The target is an HTH cro/C1-type domain-containing protein from Alteromonas.

Target sequence: MERGNKALAELIKQRRTSFDLSQEEVAESAGMSLRSYQYLEAGNTKITMDKEVRLMRVMRKVYIKKTGFILDEEKDNESIATAIKDLFLRLLKS

Starting minibinder sequence: MNLKVPKTKEEEIELLKNLKELFEMFEDNPYPDDEMFELADKLAEVTRKAIQAGGVGEDFKILFALMDEYVANKREEYLKRKAQ

Predicted starting complex, target first:
Amino acid sequence: MERGNKALAELIKQRRTSFDLSQEEVAESAGMSLRSYQYLEAGNTKITMDKEVRLMRVMRKVYIKKTGFILDEEKDNESIATAIKDLFLRLLKS
Amino acid sequence: MNLKVPKTKEEEIELLKNLKELFEMFEDNPYPDDEMFELADKLAEVTRKAIQAGGVGEDFKILFALMDEYVANKREEYLKRKAQ
């Protein structure tokens, strides 16, 4: 990872807004207080690579759950692959 | 592979086809390498920009989220393998 804290914070914000997630939703799912998350997203704290990866993963899961697509708590790539195949069929059918 | 942010429906369909080709590459290859993940990262960046531009539907966004999770899981396996 070659980005500084403010650049990483901006990427995290862009990902969250791309998924239409509130800061509250992300903080709750990541096990962070809202204030701690807001401080992080403002670029006011150091963002380790482990925290960045965990936050990106949390945001993906919250978004998928929010849309009614349910993934098992465990990472099952076979189930994910099946859902991906179904979506490609819907999106490319037309 | 065309990696531009789509401006038309036809360009959006082309991005979807590129994403499908990437998915099939991972499904067909149990041992992806650095080159495959570099391609995945480039496509992910273009796709994120397409989503930020606001011209894509909800199913497209869900597809990207699932693809991102799928690739992340494959990358974890790859990194564990290299570390051993």

None of these binders has been made or tested; all structures and binding effects are predictions.

## Design 1: position 65

With leucine in place of the binder's Ala65, on helix 3, predicted binding improves. Alanine touches the target's Phe19, Tyr63 and Ile64; leucine keeps both aromatic partners and trades Ile64 for Arg60. The larger nonpolar side chain probably fills this space better. This becomes the working design.

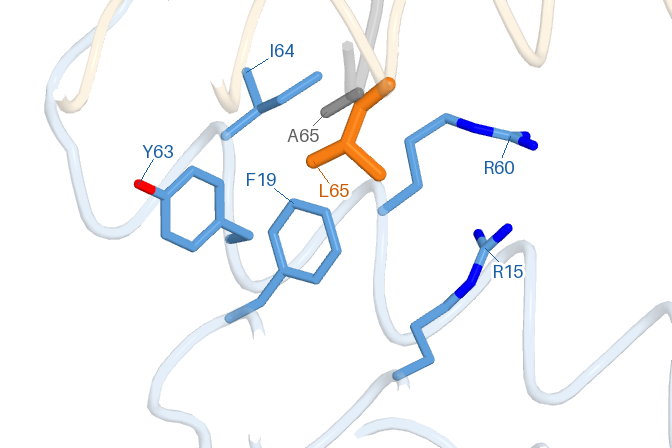
Leucine (orange) in place of Ala65 (gray), with target residues in blue, including Phe19, Arg60 and Tyr63. Here and below, any dashes link polar atoms that lie close in one sampled model; the discussion ignores those that don't recur across predictions.

## Design 2: positions 19 and 65

Once histidine stands in place of Leu19 and arginine in place of Leu65, the binder is expected to grip far more loosely. His19 still meets the target's Phe88, but the binder shifts, and Arg65 lies against the target's Phe69 and Leu71. A charge may suit leucine's former niche poorly, though the histidine could share responsibility. Neither mutation is kept.

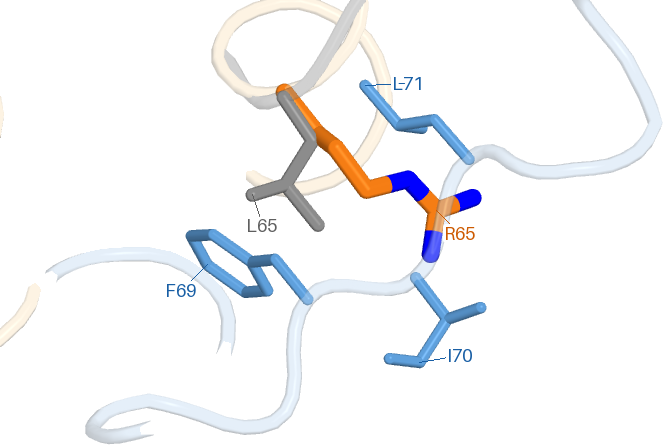
Arginine in place of Leu65 near the target's Phe69 and Leu71, with the old binder laid onto the new pose.

## Design 3: positions 19 and 23

Against the working design, tyrosine in place of Leu19 with aspartate in place of Phe23 gives worse computed binding. Both original helix 1 residues touch the target's Phe88, and Phe23 also covers its Ala81, Ile84 and Lys85. The pose moves, and neither replacement holds a stable contact. Added bulk at 19 or charge at 23 may be responsible; both are dropped.

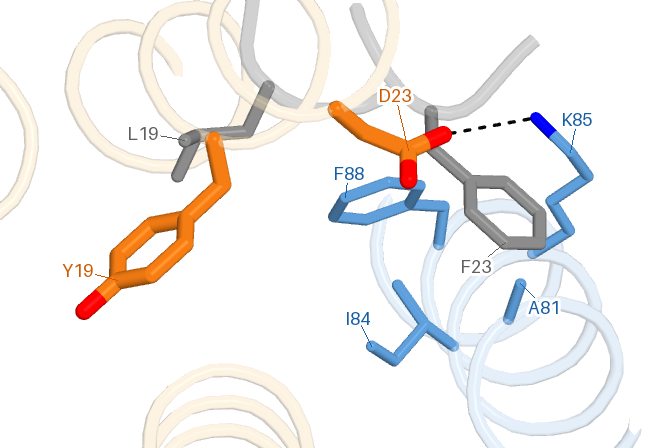
Aspartate in place of Phe23 and tyrosine in place of Leu19, with the target's Ile84, Lys85 and Phe88.

## Design 4: positions 16, 59 and 62

Isoleucine in place of Leu16, tryptophan in place of Asp59 and valine in place of Ile62 together improve predicted binding. Ile16 adds the target's Phe88 to its partners. Trp59 gives up a salt bridge to the target's Arg90 but reaches Phe69, while Val62 gains the target's Tyr63 and Ile64. Broader hydrophobic packing is the likely reason, although no single mutation can be credited. All three are carried forward.

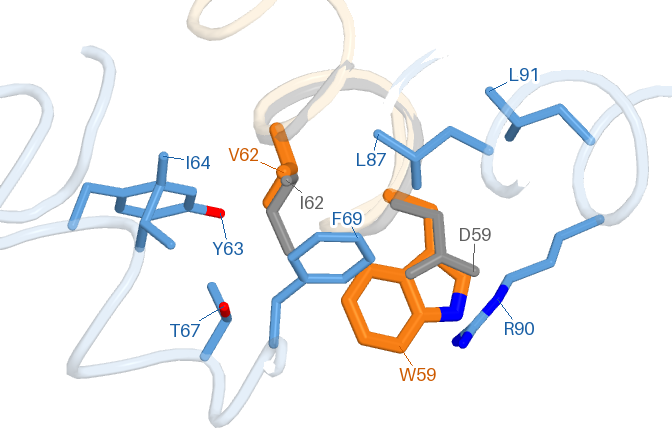
Valine in place of Ile62 and tryptophan in place of Asp59, with the target's Tyr63, Phe69, Leu87 and Arg90.

## Design 5: positions 58 and 73

With lysine in place of Glu58 and arginine in place of Asn73, modelled binding strengthens. Position 58 touches the target's Thr67 either way. Asn73 hydrogen-bonds to the target's Asn77, whereas the longer arginine lies along Asn77 and Ile80 and bonds to the loop backbone at Glu74 and Asp76. Reaching this acidic loop plausibly helps, as might the charge reversal at 58. Both mutations join the working design.

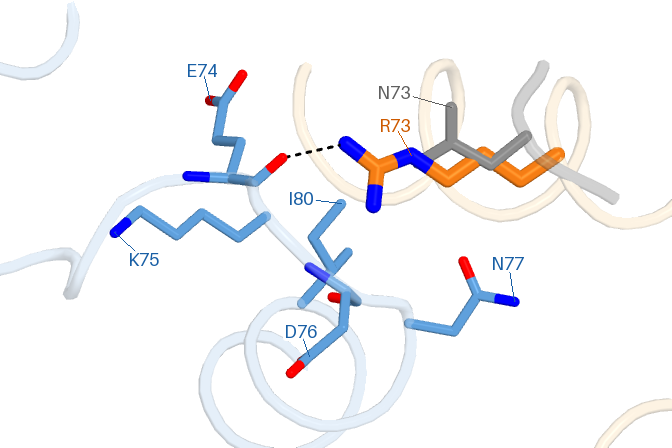
Arginine in place of Asn73, with the target's Glu74, Asp76, Asn77 and Ile80.

## Design 6: positions 13, 16 and 52

Given tryptophan in place of Ile13, tyrosine in place of Ile16 and threonine in place of Gln52, the binder is predicted to hold much less tightly. Trp13 makes fuller contact with the target's Leu92, Tyr16 adds a hydrogen bond to the target's Phe88 backbone, and position 52 stays marginal. These contacts do not explain the loss. All three mutations are discarded.

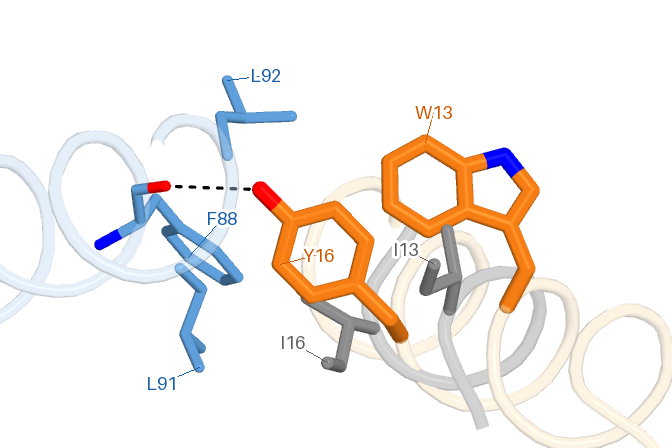
Tyrosine in place of Ile16 and tryptophan in place of Ile13, with the target's Phe88, Leu91 and Leu92.

## Design 7: position 66

Tryptophan in place of Leu66 is computed to bind far worse than the working design. Leucine nestles among the target's Ile64, Leu71, Ala83, Ile84 and Leu87. Tryptophan keeps Leu71 and Ile84 but otherwise meets Arg60, Asp72, Lys75 and Ile80 as the binder moves. The indole appears too large for this hydrophobic pocket, and leucine stays.

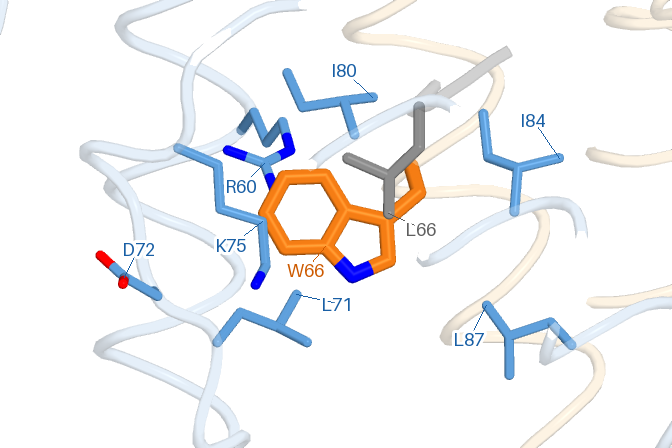
Tryptophan in place of Leu66, with the target's Arg60, Leu71, Ile80 and Ile84.

## Design 8: positions 59 and 65

Glutamate in place of Trp59 with alanine in place of Leu65 greatly impairs predicted binding. Glu59 restores the salt bridge to the target's Arg90 but loses Phe69, and Ala65 no longer reaches the target's Arg60. An ion pair apparently cannot compensate for removing two large nonpolar side chains. The working design stands.

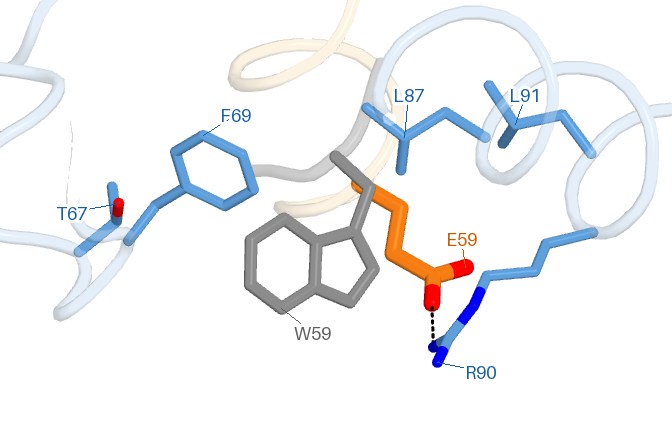
Glutamate in place of Trp59, with the target's Phe69, Leu87, Arg90 and Leu91.

## Design 9: position 63

With aspartate in place of Leu63, expected binding falls sharply. Both side chains sit against the target's Leu87, Phe88 and Leu91. The neighbours are the same, but a carboxylate among them probably sheds water without gaining a polar partner. Leucine is retained.

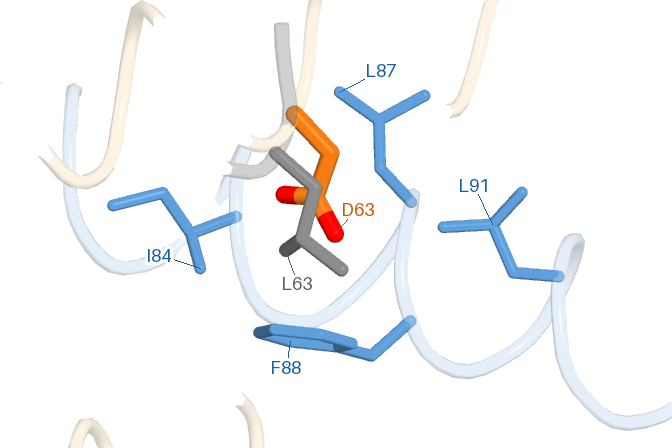
Aspartate in place of Leu63, with the target's Leu87, Phe88 and Leu91.

## Design 10: positions 20 and 69

Once tyrosine is in place of Lys20 and arginine in place of Glu69, the modelled grip is far looser. Position 20 still rests on the target's Phe88. Arg69 gains a hydrogen bond to the target's Glu73 backbone, but puts a positive charge beside the target's Arg60, where glutamate forms a salt bridge. Repulsion is a plausible cause, though the tyrosine cannot be excluded. Neither is adopted.

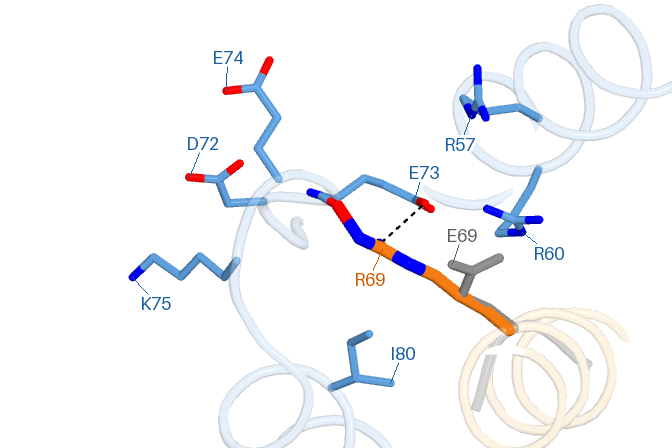
Arginine in place of Glu69, with the target's Arg57, Arg60 and Glu73.

## Design 11: position 19

Isoleucine in place of Leu19 roughly matches the working design in predicted binding. Either isomer touches the target's Phe88, suggesting that branching matters little here. Leucine remains.

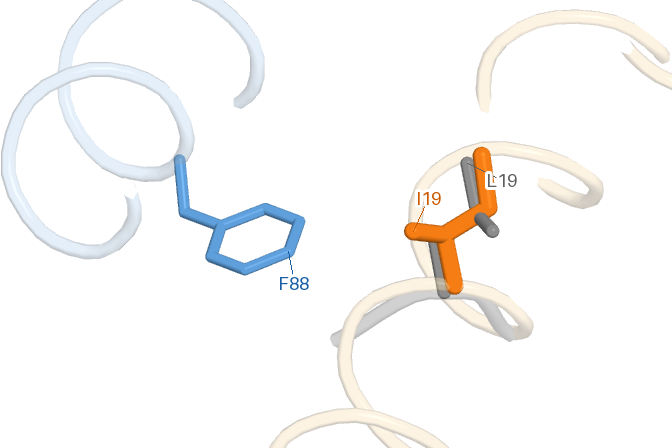
Isoleucine in place of Leu19, with the target's Phe88.

## Design 12: positions 23 and 52

Serine in place of Phe23 with tryptophan in place of Gln52 makes little difference to computed binding. Serine keeps only the target's Phe88 as a partner. On helix 2, where glutamine merely grazes the target, tryptophan leans on its Leu11 and Gln14. The effects could cancel or both be small, and neither mutation is kept.

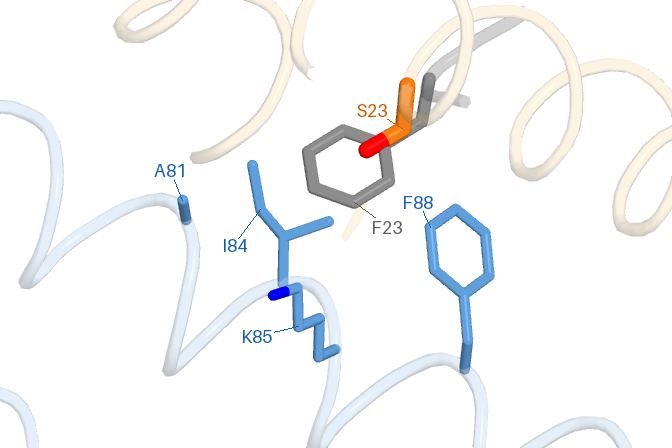
Serine in place of Phe23, with the target's Ala81, Ile84, Lys85 and Phe88.

## Design 13: position 23, serine

With only serine in place of Phe23, predicted binding is essentially unchanged. Contacts with the target's Ala81, Ile84 and Lys85 disappear, while the binder's Glu27 regains a salt bridge to that lysine. The ring therefore seems dispensable, even without Trp52. The working design keeps Phe23.

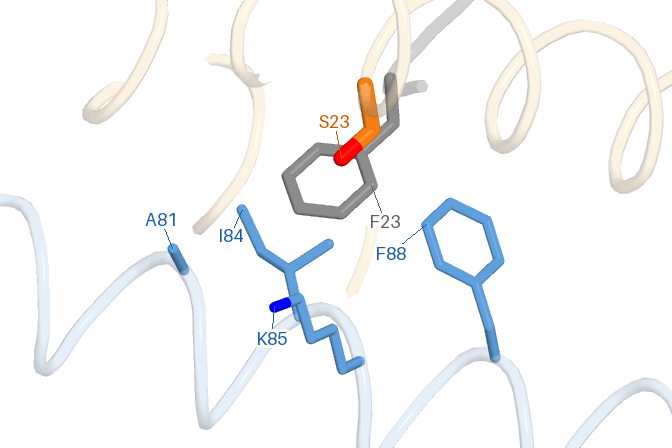
Serine alone in place of Phe23, with the target's Ala81, Ile84, Lys85 and Phe88.

## Design 14: position 23, tyrosine

With tyrosine in place of Phe23, the binder is expected to hold about as tightly as before. The ring covers the same target residues, and its hydroxyl finds no evident partner. The mutation is set aside.

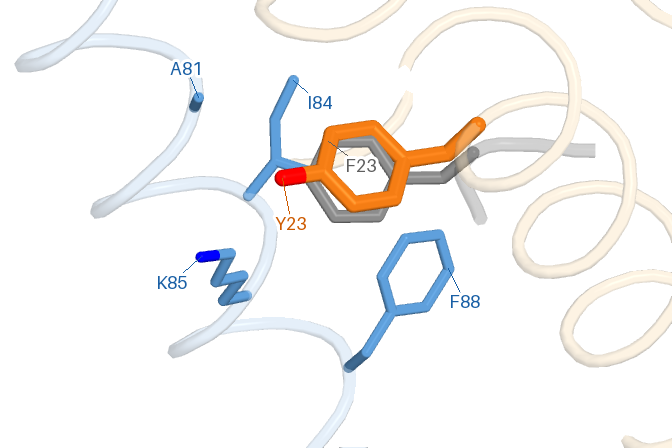
Tyrosine in place of Phe23, with the target's Ala81, Ile84, Lys85 and Phe88.

## Design 15: positions 23 and 63

Relative to the working design, asparagine in place of Phe23 with glutamine in place of Leu63 gives far worse predicted binding. The binder cannot be placed reliably, so its contacts are unknown. Because position 23 tolerates serine while 63 fares badly with aspartate, suspicion falls on the polar glutamine. Both mutations are dropped.

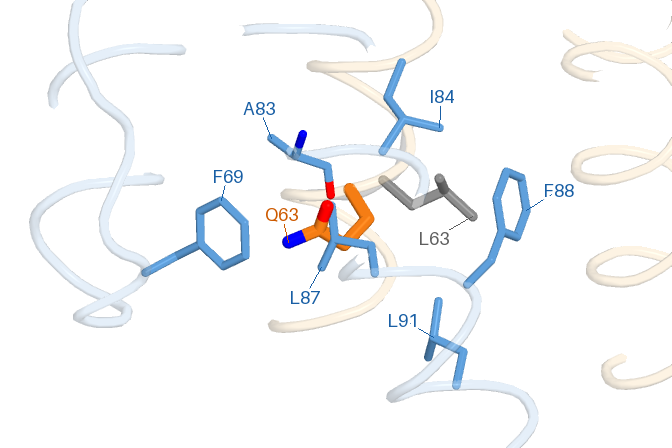
Glutamine in place of Leu63, laid onto the earlier design's pose, with the target's Leu87, Phe88 and Leu91.

## Design 16: positions 58 and 62

Arginine in place of Lys58 with leucine in place of Val62 severely weakens modelled binding. Position 58 exchanges contact with the target's Thr67 for a backbone hydrogen bond to Tyr63. Leu62 loses both of those target residues. Leucine may fit this site less well than compact valine, but the effects are not separated. Neither mutation is retained.

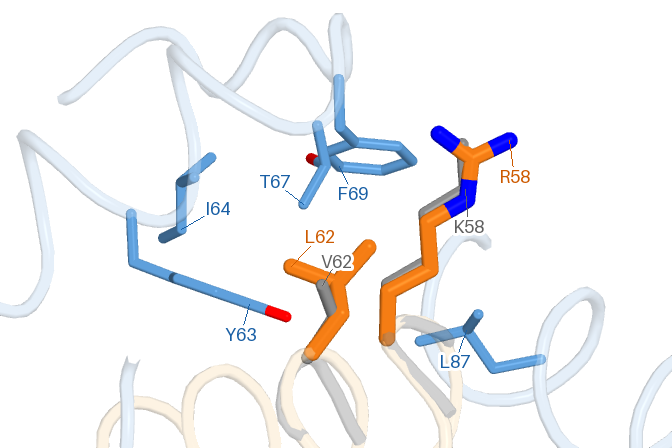
Leucine in place of Val62 and arginine in place of Lys58, with the target's Tyr63, Thr67 and Phe69.

## Design 17: position 65

With methionine in place of Leu65, predicted binding declines. Methionine keeps leucine's partners and adds the target's Arg15 and Ile64, yet the binder's Trp59 and Val62 lose some packing. The longer, more flexible chain may unsettle its neighbours, so leucine stays.

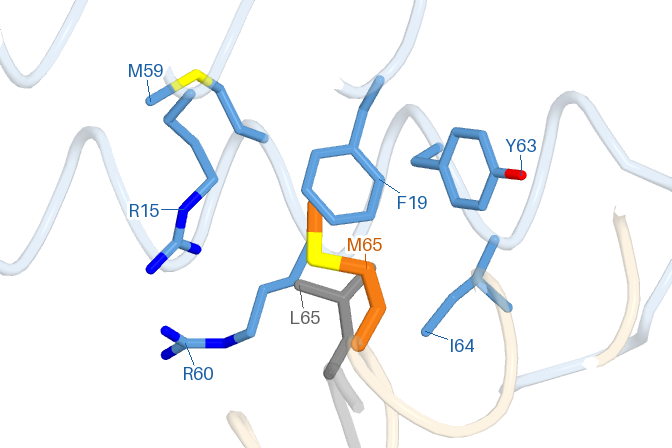
Methionine in place of Leu65, with the target's Arg15, Phe19, Arg60, Tyr63 and Ile64.

## Design 18: positions 23 and 61

Once leucine is in place of Phe23 and glutamate in place of Lys61, the expected grip is much weaker. Leu23 loses only the target's Ala81. Glu61 hydrogen-bonds to the target's Tyr63 but forfeits lysine's salt bridge to Asp20, hydrogen bond to the Ser18 backbone and contact with Phe19. Given the tolerance at 23, the charge reversal is the likelier cause. Both are discarded.

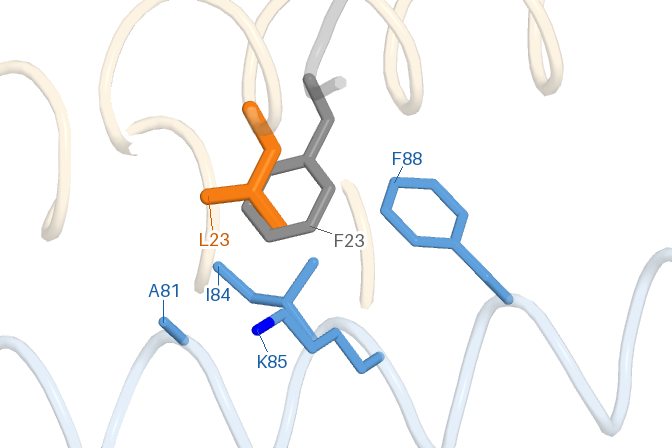
Leucine in place of Phe23, with the target's Ala81, Ile84, Lys85 and Phe88.

## The final design

Design 5 is the best overall, with far better predicted binding than the start. It carries the new residues Ile16, Lys58, Trp59, Val62, Leu65 and Arg73.

Final sequence: MNLKVPKTKEEEIELIKNLKELFEMFEDNPYPDDEMFELADKLAEVTRKAIQAGGVGKWFKVLFLLMDEYVARKREEYLKRKAQ

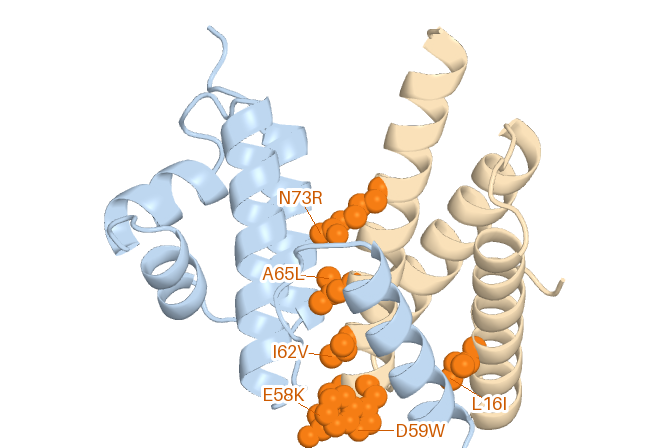
The final complex, with the target pale blue, the binder pale orange and side chains that differ from the start as orange spheres.

The predictions favor an interface carried by well-fitted nonpolar side chains on the binder's helix 3. The clearest evidence is for leucine at 63, 65 and 66. Tryptophan at 59, valine at 62 and, on helix 1, isoleucine at 16 are supported only in combination. So are the surrounding charges: lysine at 61 facing the target's Asp20, glutamate at 69 facing its Arg60, and arginine at 73 reaching its acidic loop.

Binder position 19 accepts either leucine or isoleucine, and 23 accepts serine or tyrosine. The predictions argue against polar residues at 63, tryptophan's bulk at 66 and shorter or longer side chains at 65, and more tentatively against reversing the charge at 61 or 69.